A helical minibinder against Enhancer of rudimentary homolog

The starting design was an 88-residue, four-helix minibinder that lay across the β-sheet of its target, Enhancer of rudimentary homolog from a flowering plant (Magnoliopsida). All structures and binding effects described here were model predictions, and experiments might show otherwise.

Target sequence: MANNKHTIILMQPTPNRMTRTFMDYGSIGQAMEALCAMYEKKLRDVNPTVQNLTYDISDLFNFIDGLADLSALVYDYTIQAYLPCDRQWIKTKLHRHIRCLARDHGRLY

Starting binder sequence: NEEDLLDALSSSWARAAVQVVRRARRNKLTGEQAERLAERIARAYAREAADEDDRGDDDDDDVKEFIKNFKRLIRFLMKFLKKVAKAQ

A model of the two together, with the target as the first chain:
Amino acid sequence: MANNKHTIILMQPTPNRMTRTFMDYGSIGQAMEALCAMYEKKLRDVNPTVQNLTYDISDLFNFIDGLADLSALVYDYTIQAYLPCDRQWIKTKLHRHIRCLARDHGRLY
Amino acid sequence: NEEDLLDALSSSWARAAVQVVRRARRNKLTGEQAERLAERIARAYAREAADEDDRGDDDDDDVKEFIKNFKRLIRFLMKFLKKVAKAQ
Repeated sequence: MANNKHTIILMQPTPNRMTRTFMDYGSIGQAMEALCAMYEKKLRDVNPTVQNLTYDISDLFNFIDGLADLSALVYDYTIQAYLPCDRQWIKTKLHRHIRCLARDHGRLY
Repeated sequence: NEEDLLDALSSSWARAAVQVVRRARRNKLTGEQAERLAERIARAYAREAADEDDRGDDDDDDVKEFIKNFKRLIRFLMKFLKKVAKAQ
């Protein structure tokens, strides 16, 4: 139940607040995967000839910090309401998500 | 009140969305009524920002997109909360 918290990512790519947009996901993990995929797409766009893109967590965090605003709304079934979550909360969840992926890939490799 | 919601929108739209939804639930607004509240707040904010700046056609499109996205967010939150309430 807790792993399937409906999660909305609220993003403002530029300092102009009129550029705000949102995307929704069925879980926190799916939202974190989407944020990683977004950064990876930017890397591919900037480095179109690189076949095996790699990055460390600090590179992802620099991308996250470069957004004018980033936040999330996470549905909490126990209080039956969305909780607003800030950029630092997202970075913490991204860190955990990437650590979990590295552990799983180590087993699958 | 609306000025409180306008101030929240200026600082963080995640917090503004939570405040709009909370007020809508407390005052028993329908989803459509909550959407109209959200549109009023977003339009008031966009009007104040436009008065400060010279704007071009792109700025008008950005303002329209902002209002549309905030309304969509509120509509989405209200619908999801209704679905969860019925499932209980």

Helices 2 and 4 of the binder covered the sheet, meeting hydrophobic and aromatic target residues including I8, L10, F22, L73, Y75 and Y82. At one side, binder L9 and S10 in helix 1 made backbone hydrogen bonds with target R20 and R17, respectively, while binder Y45, D62, V63 and F66 gathered around target M18. Each round edited the best design so far, called the template, and was compared with it.

Round 1 made the edit A14V in helix 2, where the alanine rested against target L73. The binder bearing A14V was predicted to engage the target far less tightly than the template did. No reliable bound arrangement emerged, possibly because a branched side chain needed more room than lay between helix and sheet.

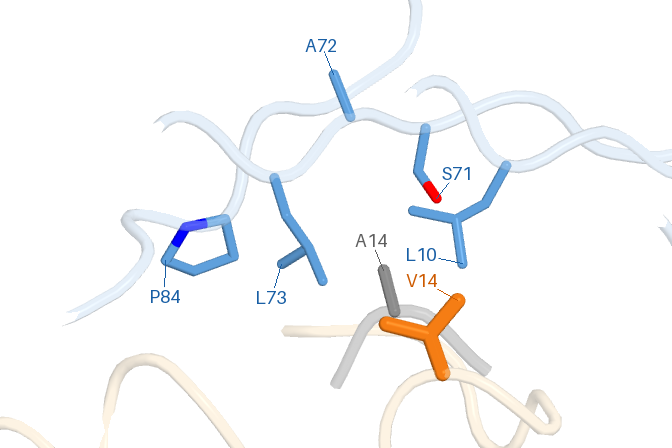
Binder edit A14V, with the old side chain in gray, the new one in orange, and target L10, S71, A72, L73 and P84 in blue. Here and below, any dashes link polar atoms that lie close in one sampled model; the description keeps to bonds found in a majority of the models.

Round 2 combined W13E in helix 2 with L81F in helix 4. The tryptophan had contacted target L10, R20, T21 and F22, and the leucine target Y75 and Y82. Engineered into the template, the pair greatly loosened predicted binding, and the binder could not be placed with confidence. Exchanging a broad ring for a charge beside hydrophobic residues was a plausible cause, although the edits were not separated.

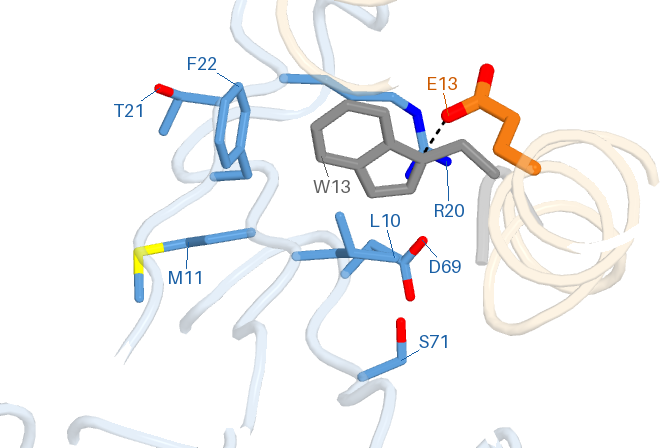
Binder edit W13E among target residues including L10, R20, T21 and F22.

Round 3 introduced L73F and V84F in helix 4. Binder L73 had lain against target I8, L10 and F22, and binder V84 against target Y75 and Y77. The predicted effect was that binding became much weaker. The complex was left uncertain, but either larger ring may have held the helix away from the sheet.

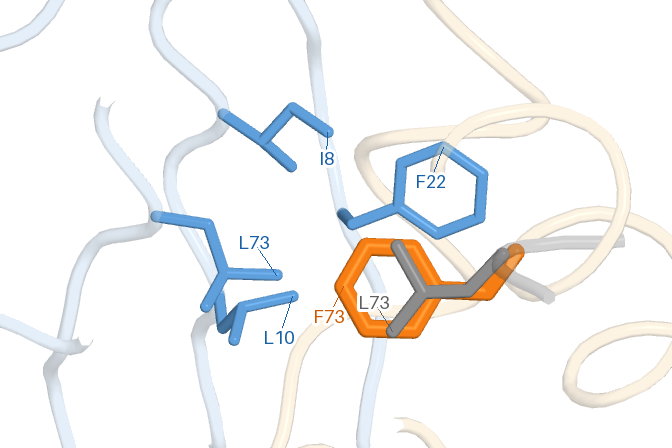
Binder edit L73F laid onto the earlier design's pose, with target I8, L10, F22 and L73.

Round 4 tested R25N in helix 2, replacing an arginine that hydrogen-bonded to the backbone of target Q80. The binder bearing R25N was computed to hold the target far less tightly than the template did, and had no dependable pose. Asparagine can also donate hydrogen bonds, but was probably too short to reach that backbone.

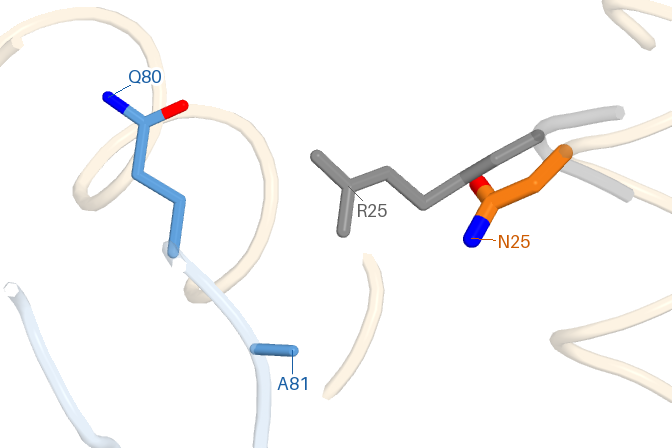
Binder edit R25N laid onto the earlier design's pose, with target Q80 and A81.

Round 5 made S10H in helix 1, where the serine formed a backbone hydrogen bond with target R17. Built into the template, S10H tightened modelled binding and was carried forward. The histidine kept the same bond. Its ring may have offered more surface to the arginine, but the contacts at this stage did not explain the gain.

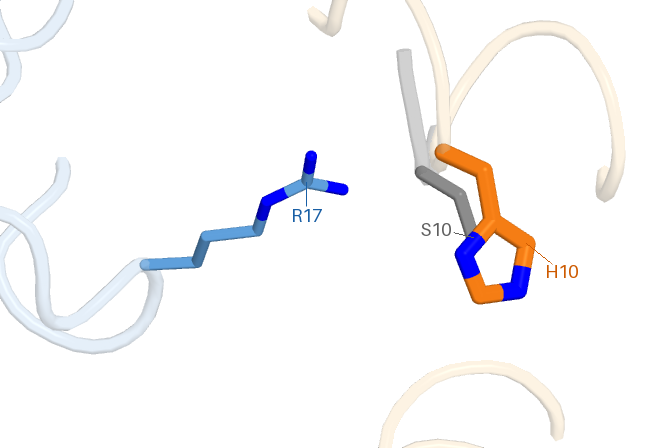
Binder edit S10H beside target R17.

Round 6 tried W13L, at a tryptophan that now touched target L10, R20 and T21. The expected effect was much weaker predicted binding, and no trustworthy complex was obtained. Since leucine is also hydrophobic, the site seemed to need the size and flat shape of the indole ring, a reading consistent with the earlier variant containing W13E.

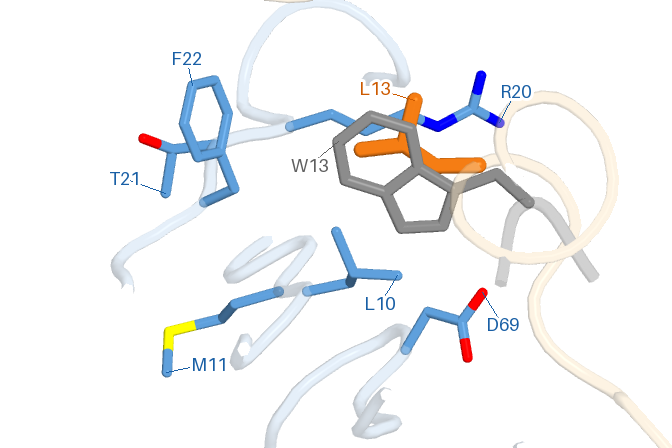
Binder edit W13L among target residues including L10, R20, T21 and F22.

Round 7 placed A17N in helix 2, where the alanine only grazed target L73. The binder bearing A17N was predicted to engage the target far less tightly than the template did. Its position on the target was unresolved. A larger, polar amide may have been hard to accommodate beside a leucine side chain, which offers no hydrogen-bonding partner.

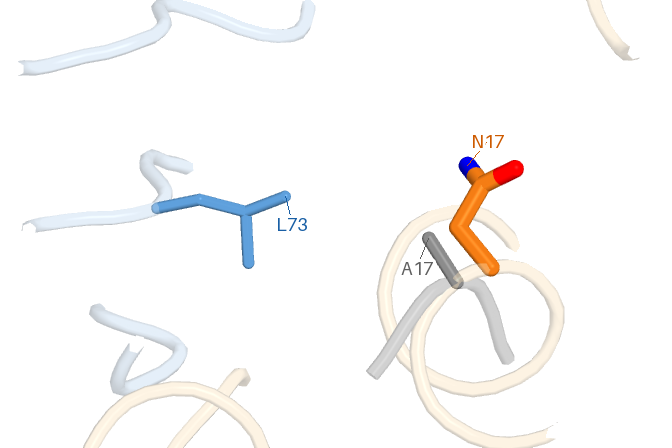
Binder edit A17N laid onto the earlier design's pose, with target L73.

Round 8 paired L6S in helix 1 with V84Q in helix 4. The leucine had no consistent target contact, and the valine leaned on target Y75. Engineered into the template, these edits loosened predicted binding. Binder S6 likewise found no lasting partner and Q84 still met target Y75, but binder H10 lost its backbone bond to target R17. Glutamine may have suited the aromatic surface less well than valine, although neither edit was tested alone.

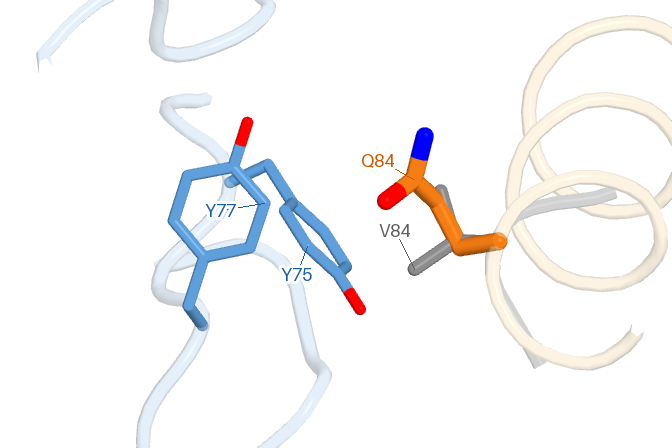
Binder edit V84Q beside target Y75 and Y77.

Round 9 combined L6S with F76V in helix 4. Binder L6 had no regular partner on the target, whereas F76 spanned target H6, I8, F22 and D24. The computed effect was that binding became much stronger, and both edits entered the template. Binder S6 stayed out of steady contact, and V76 touched only target F22 and D24. Binder W13 regained target F22, while binder L73 lost target I8 and binder F80 lost target Y82. The smaller valine may have let the helices settle more comfortably around target F22. Because L6S had also appeared in the preceding, less favorable pair, F76V seemed the likelier contributor, but it was not isolated.

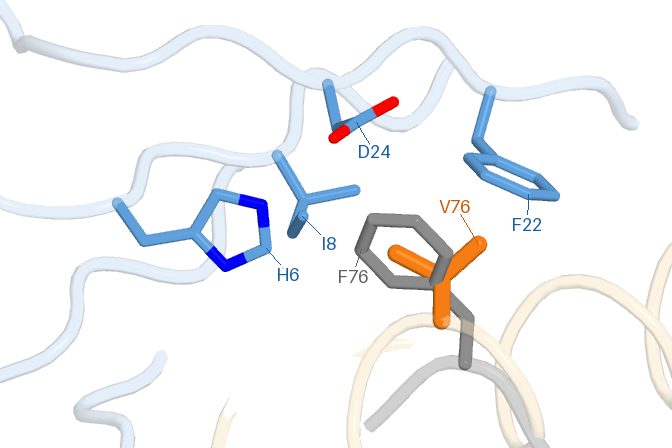
Binder edit F76V with target H6, I8, F22 and D24.

Round 10 made A8L in helix 1, at a position without persistent target contact. The binder bearing A8L was predicted to engage the target more tightly than the template did, and became the new template. The leucine made no steady contact either, but nearby binder H10 now lay against target R17. The benefit was perhaps indirect, arising from better positioning of helix 1.

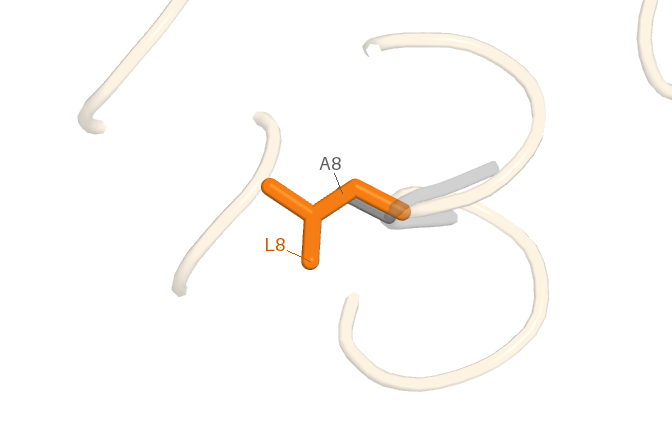
Binder edit A8L, with no target residue near enough to be drawn.

Round 11 introduced R25G and F80G. The arginine had bonded to the backbone of target Q80, and the phenylalanine, in helix 4, had covered target H6 and Y75. Together the edits sharply loosened computed binding and left no credible pose. Glycine removes side-chain contacts and tends to destabilize helices, so either edit could have contributed. The result agreed with R25N in suggesting a need for length at position 25.

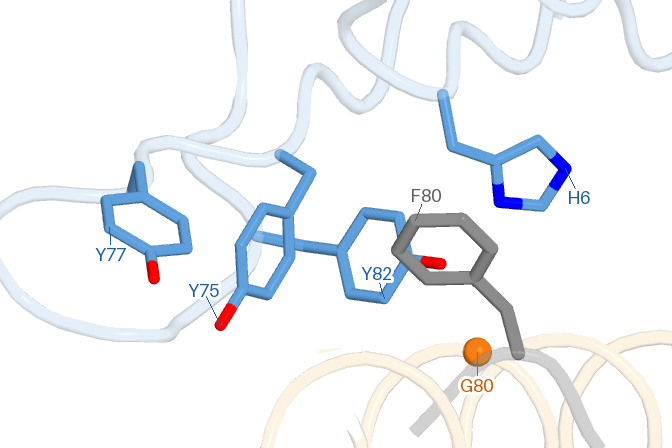
Binder edit F80G with target H6, Y75, Y77 and Y82.

Round 12 applied A17N to the updated template, whose alanine still only brushed target L73. The expected effect was that binding became far weaker. The asparagine remained in marginal contact with that leucine. Binder E52 gained a salt bridge to target R17, but binder L9 lost its backbone bond to target R20, and binder H10 lost both its bond and its packing with target R17. The amide may have shifted the binder enough to disengage helix 1, a loss the salt bridge apparently did not repay.

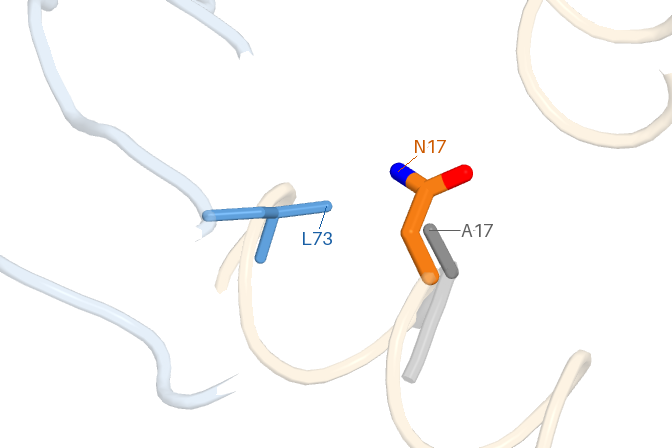
Binder edit A17N beside target L73.

Round 13 joined L9V to V84Q. Binder L9 had made the backbone bond to target R20, and V84 had contacted target Y75 and Y77. The binder bearing both was modelled as engaging the target far less tightly than the template did. Binder V9 had no stable contact, Q84 retained only target Y75, and binder H10 lost its hold on target R17. Valine, being β-branched and less suited to helices, may have disturbed the bonding backbone. However, the H10 bond had also vanished in the other variant containing V84Q, so the cause remained ambiguous.

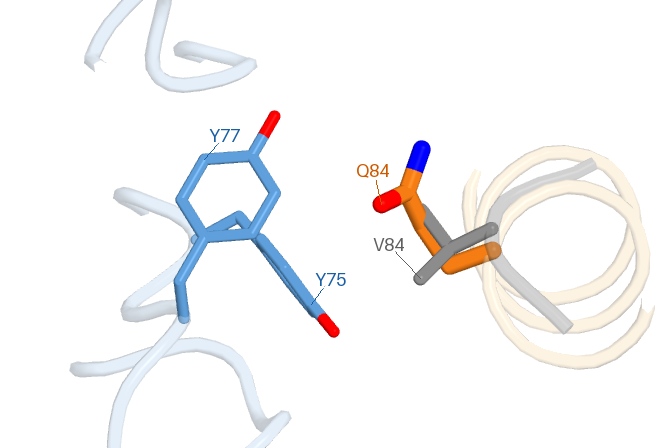
Binder edit V84Q with target Y75 and Y77.

Round 14 combined L5W, at a helix 1 position with no sustained target contact, and A17N, at the alanine skimming target L73. Engineered into the template, the pair greatly loosened predicted binding. The tryptophan found no steady partner, and the asparagine scarcely reached target L73. Binder V18 gained contact with target P84, but binder L9 and H10 released target R20 and R17. These losses matched those of A17N alone, which could therefore account for the outcome without any effect of L5W.

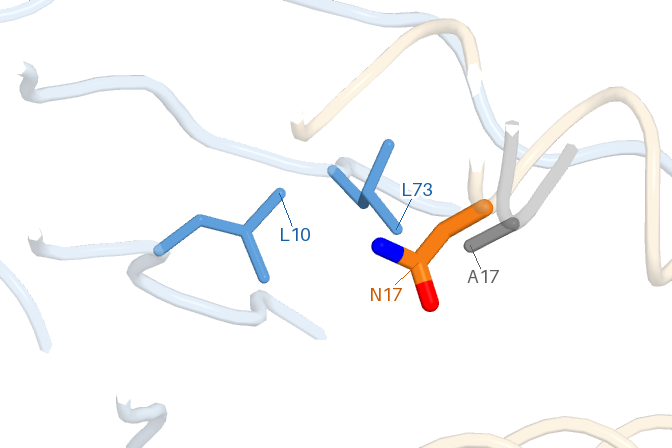
Binder edit A17N with target L10 and L73.

Round 15 made L9P and F66M. The leucine had supplied the backbone bond to target R20, and the phenylalanine, in helix 4, had nestled against target M18 and R20. With both edits in place, predicted binding became much weaker. Binder P9 made no lasting contact, and M66 only grazed target R17 and R20. Binder H10 lost target R17 and binder Y45 lost target M18, although binder V18 picked up target P84. Proline, which constrains the backbone and lacks an amide hydrogen, may have distorted helix 1, while methionine may have filled the ring's place poorly. Their shares could not be distinguished.

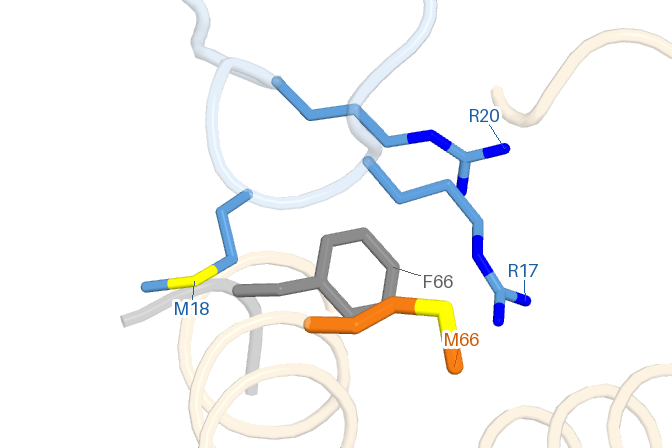
Binder edit F66M with target R17, M18 and R20.

Round 16 tested L77D in helix 4, where the leucine sat among target I8, L73 and Y82. The binder bearing L77D was predicted to engage the target far less tightly than the template did. No convincing complex formed in the model, probably because burying a carboxylate in this hydrophobic patch would strip it of water without offering a countercharge.

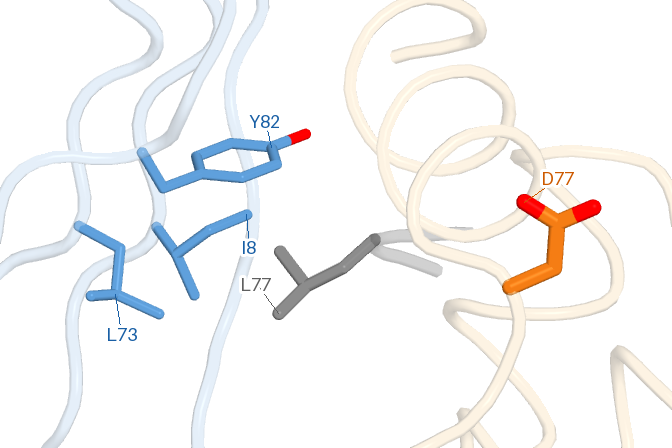
Binder edit L77D laid onto the earlier design's pose, with target I8, L73 and Y82.

Round 17 made D62E in helix 4, at an aspartate that by then hydrogen-bonded to target N16. Built into the template, D62E roughly preserved predicted binding and was not carried forward. Glutamate kept the bond, suggesting that this target loop could accept a carboxylate on either length of side chain.

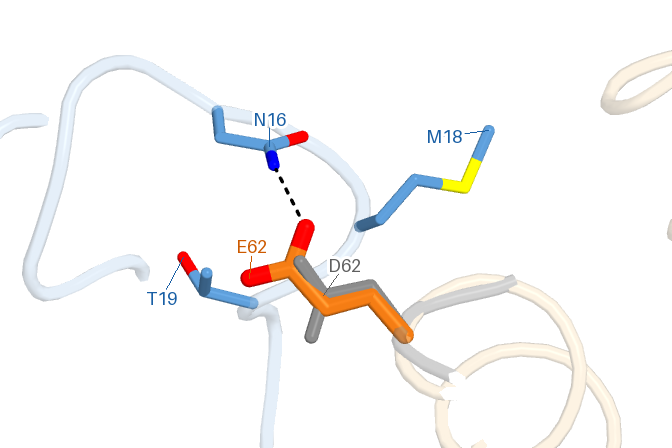
Binder edit D62E with target N16, M18 and T19.

Round 18 introduced A14S at the helix 2 alanine resting on target L73. The predicted effect was that binding became neither appreciably stronger nor weaker, and the template was retained. Serine touched target L10 as well as L73. Set beside A14V, this suggested that small size mattered more here than hydrophobicity.

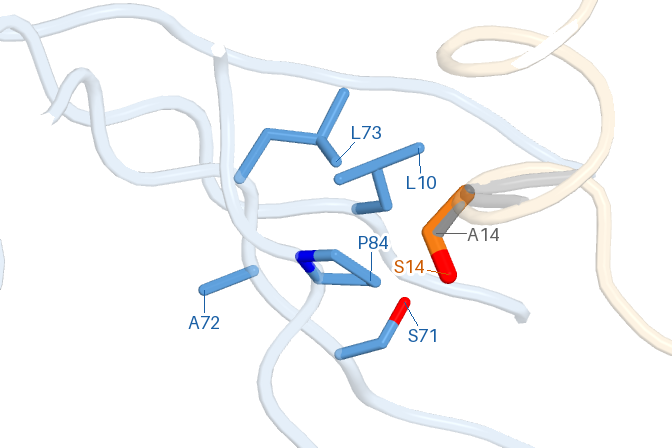
Binder edit A14S with target L10, S71, A72, L73 and P84.

The best design overall came from round 10 and carried L6S, A8L, S10H and F76V. It was predicted to bind far better than the starting design, and its interface was modelled with confidence.

Final binder sequence: NEEDLSDLLHSSWARAAVQVVRRARRNKLTGEQAERLAERIARAYAREAADEDDRGDDDDDDVKEFIKNFKRLIRVLMKFLKKVAKAQ

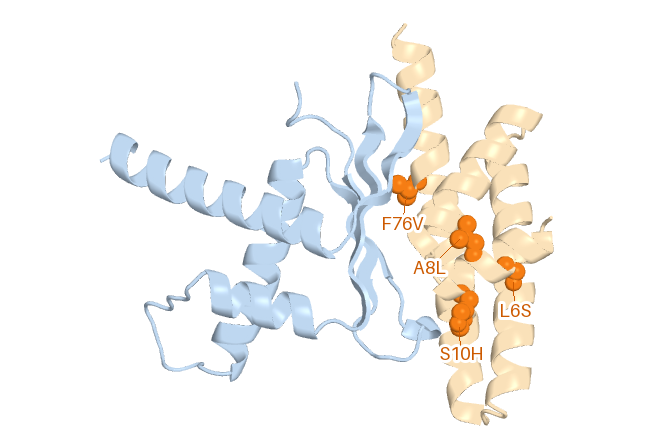
The whole final complex, with the target in pale blue, the binder in pale orange, and side chains differing from the start as orange spheres.

The predictions favored a closely fitted hydrophobic face over the target's sheet. On the binder, this meant tryptophan at 13 against target L10, R20, T21 and F22, leucine at 77 against target I8, L73 and Y82, and small residues facing target L73, namely alanine or serine at 14 and alanine at 17. Valine at binder position 76 was preferred to phenylalanine when accompanied by L6S. Binder F66, L73, F80, L81 and V84 completed the face, though they were only ever changed in paired edits.

At the margins, the predictions favored a long arginine at binder position 25 reaching the backbone of target Q80, and accepted either acidic residue at 62 beside target N16. They also favored binder L8, L9 and H10 in helix 1, with the latter two holding target R20 and R17. The changes to avoid were a branched side chain at binder position 14, an amide at 17, a negative charge at 77, smaller side chains at 13 or 25 and, on evidence from pairs alone, valine or proline at 9 and glutamine at 84.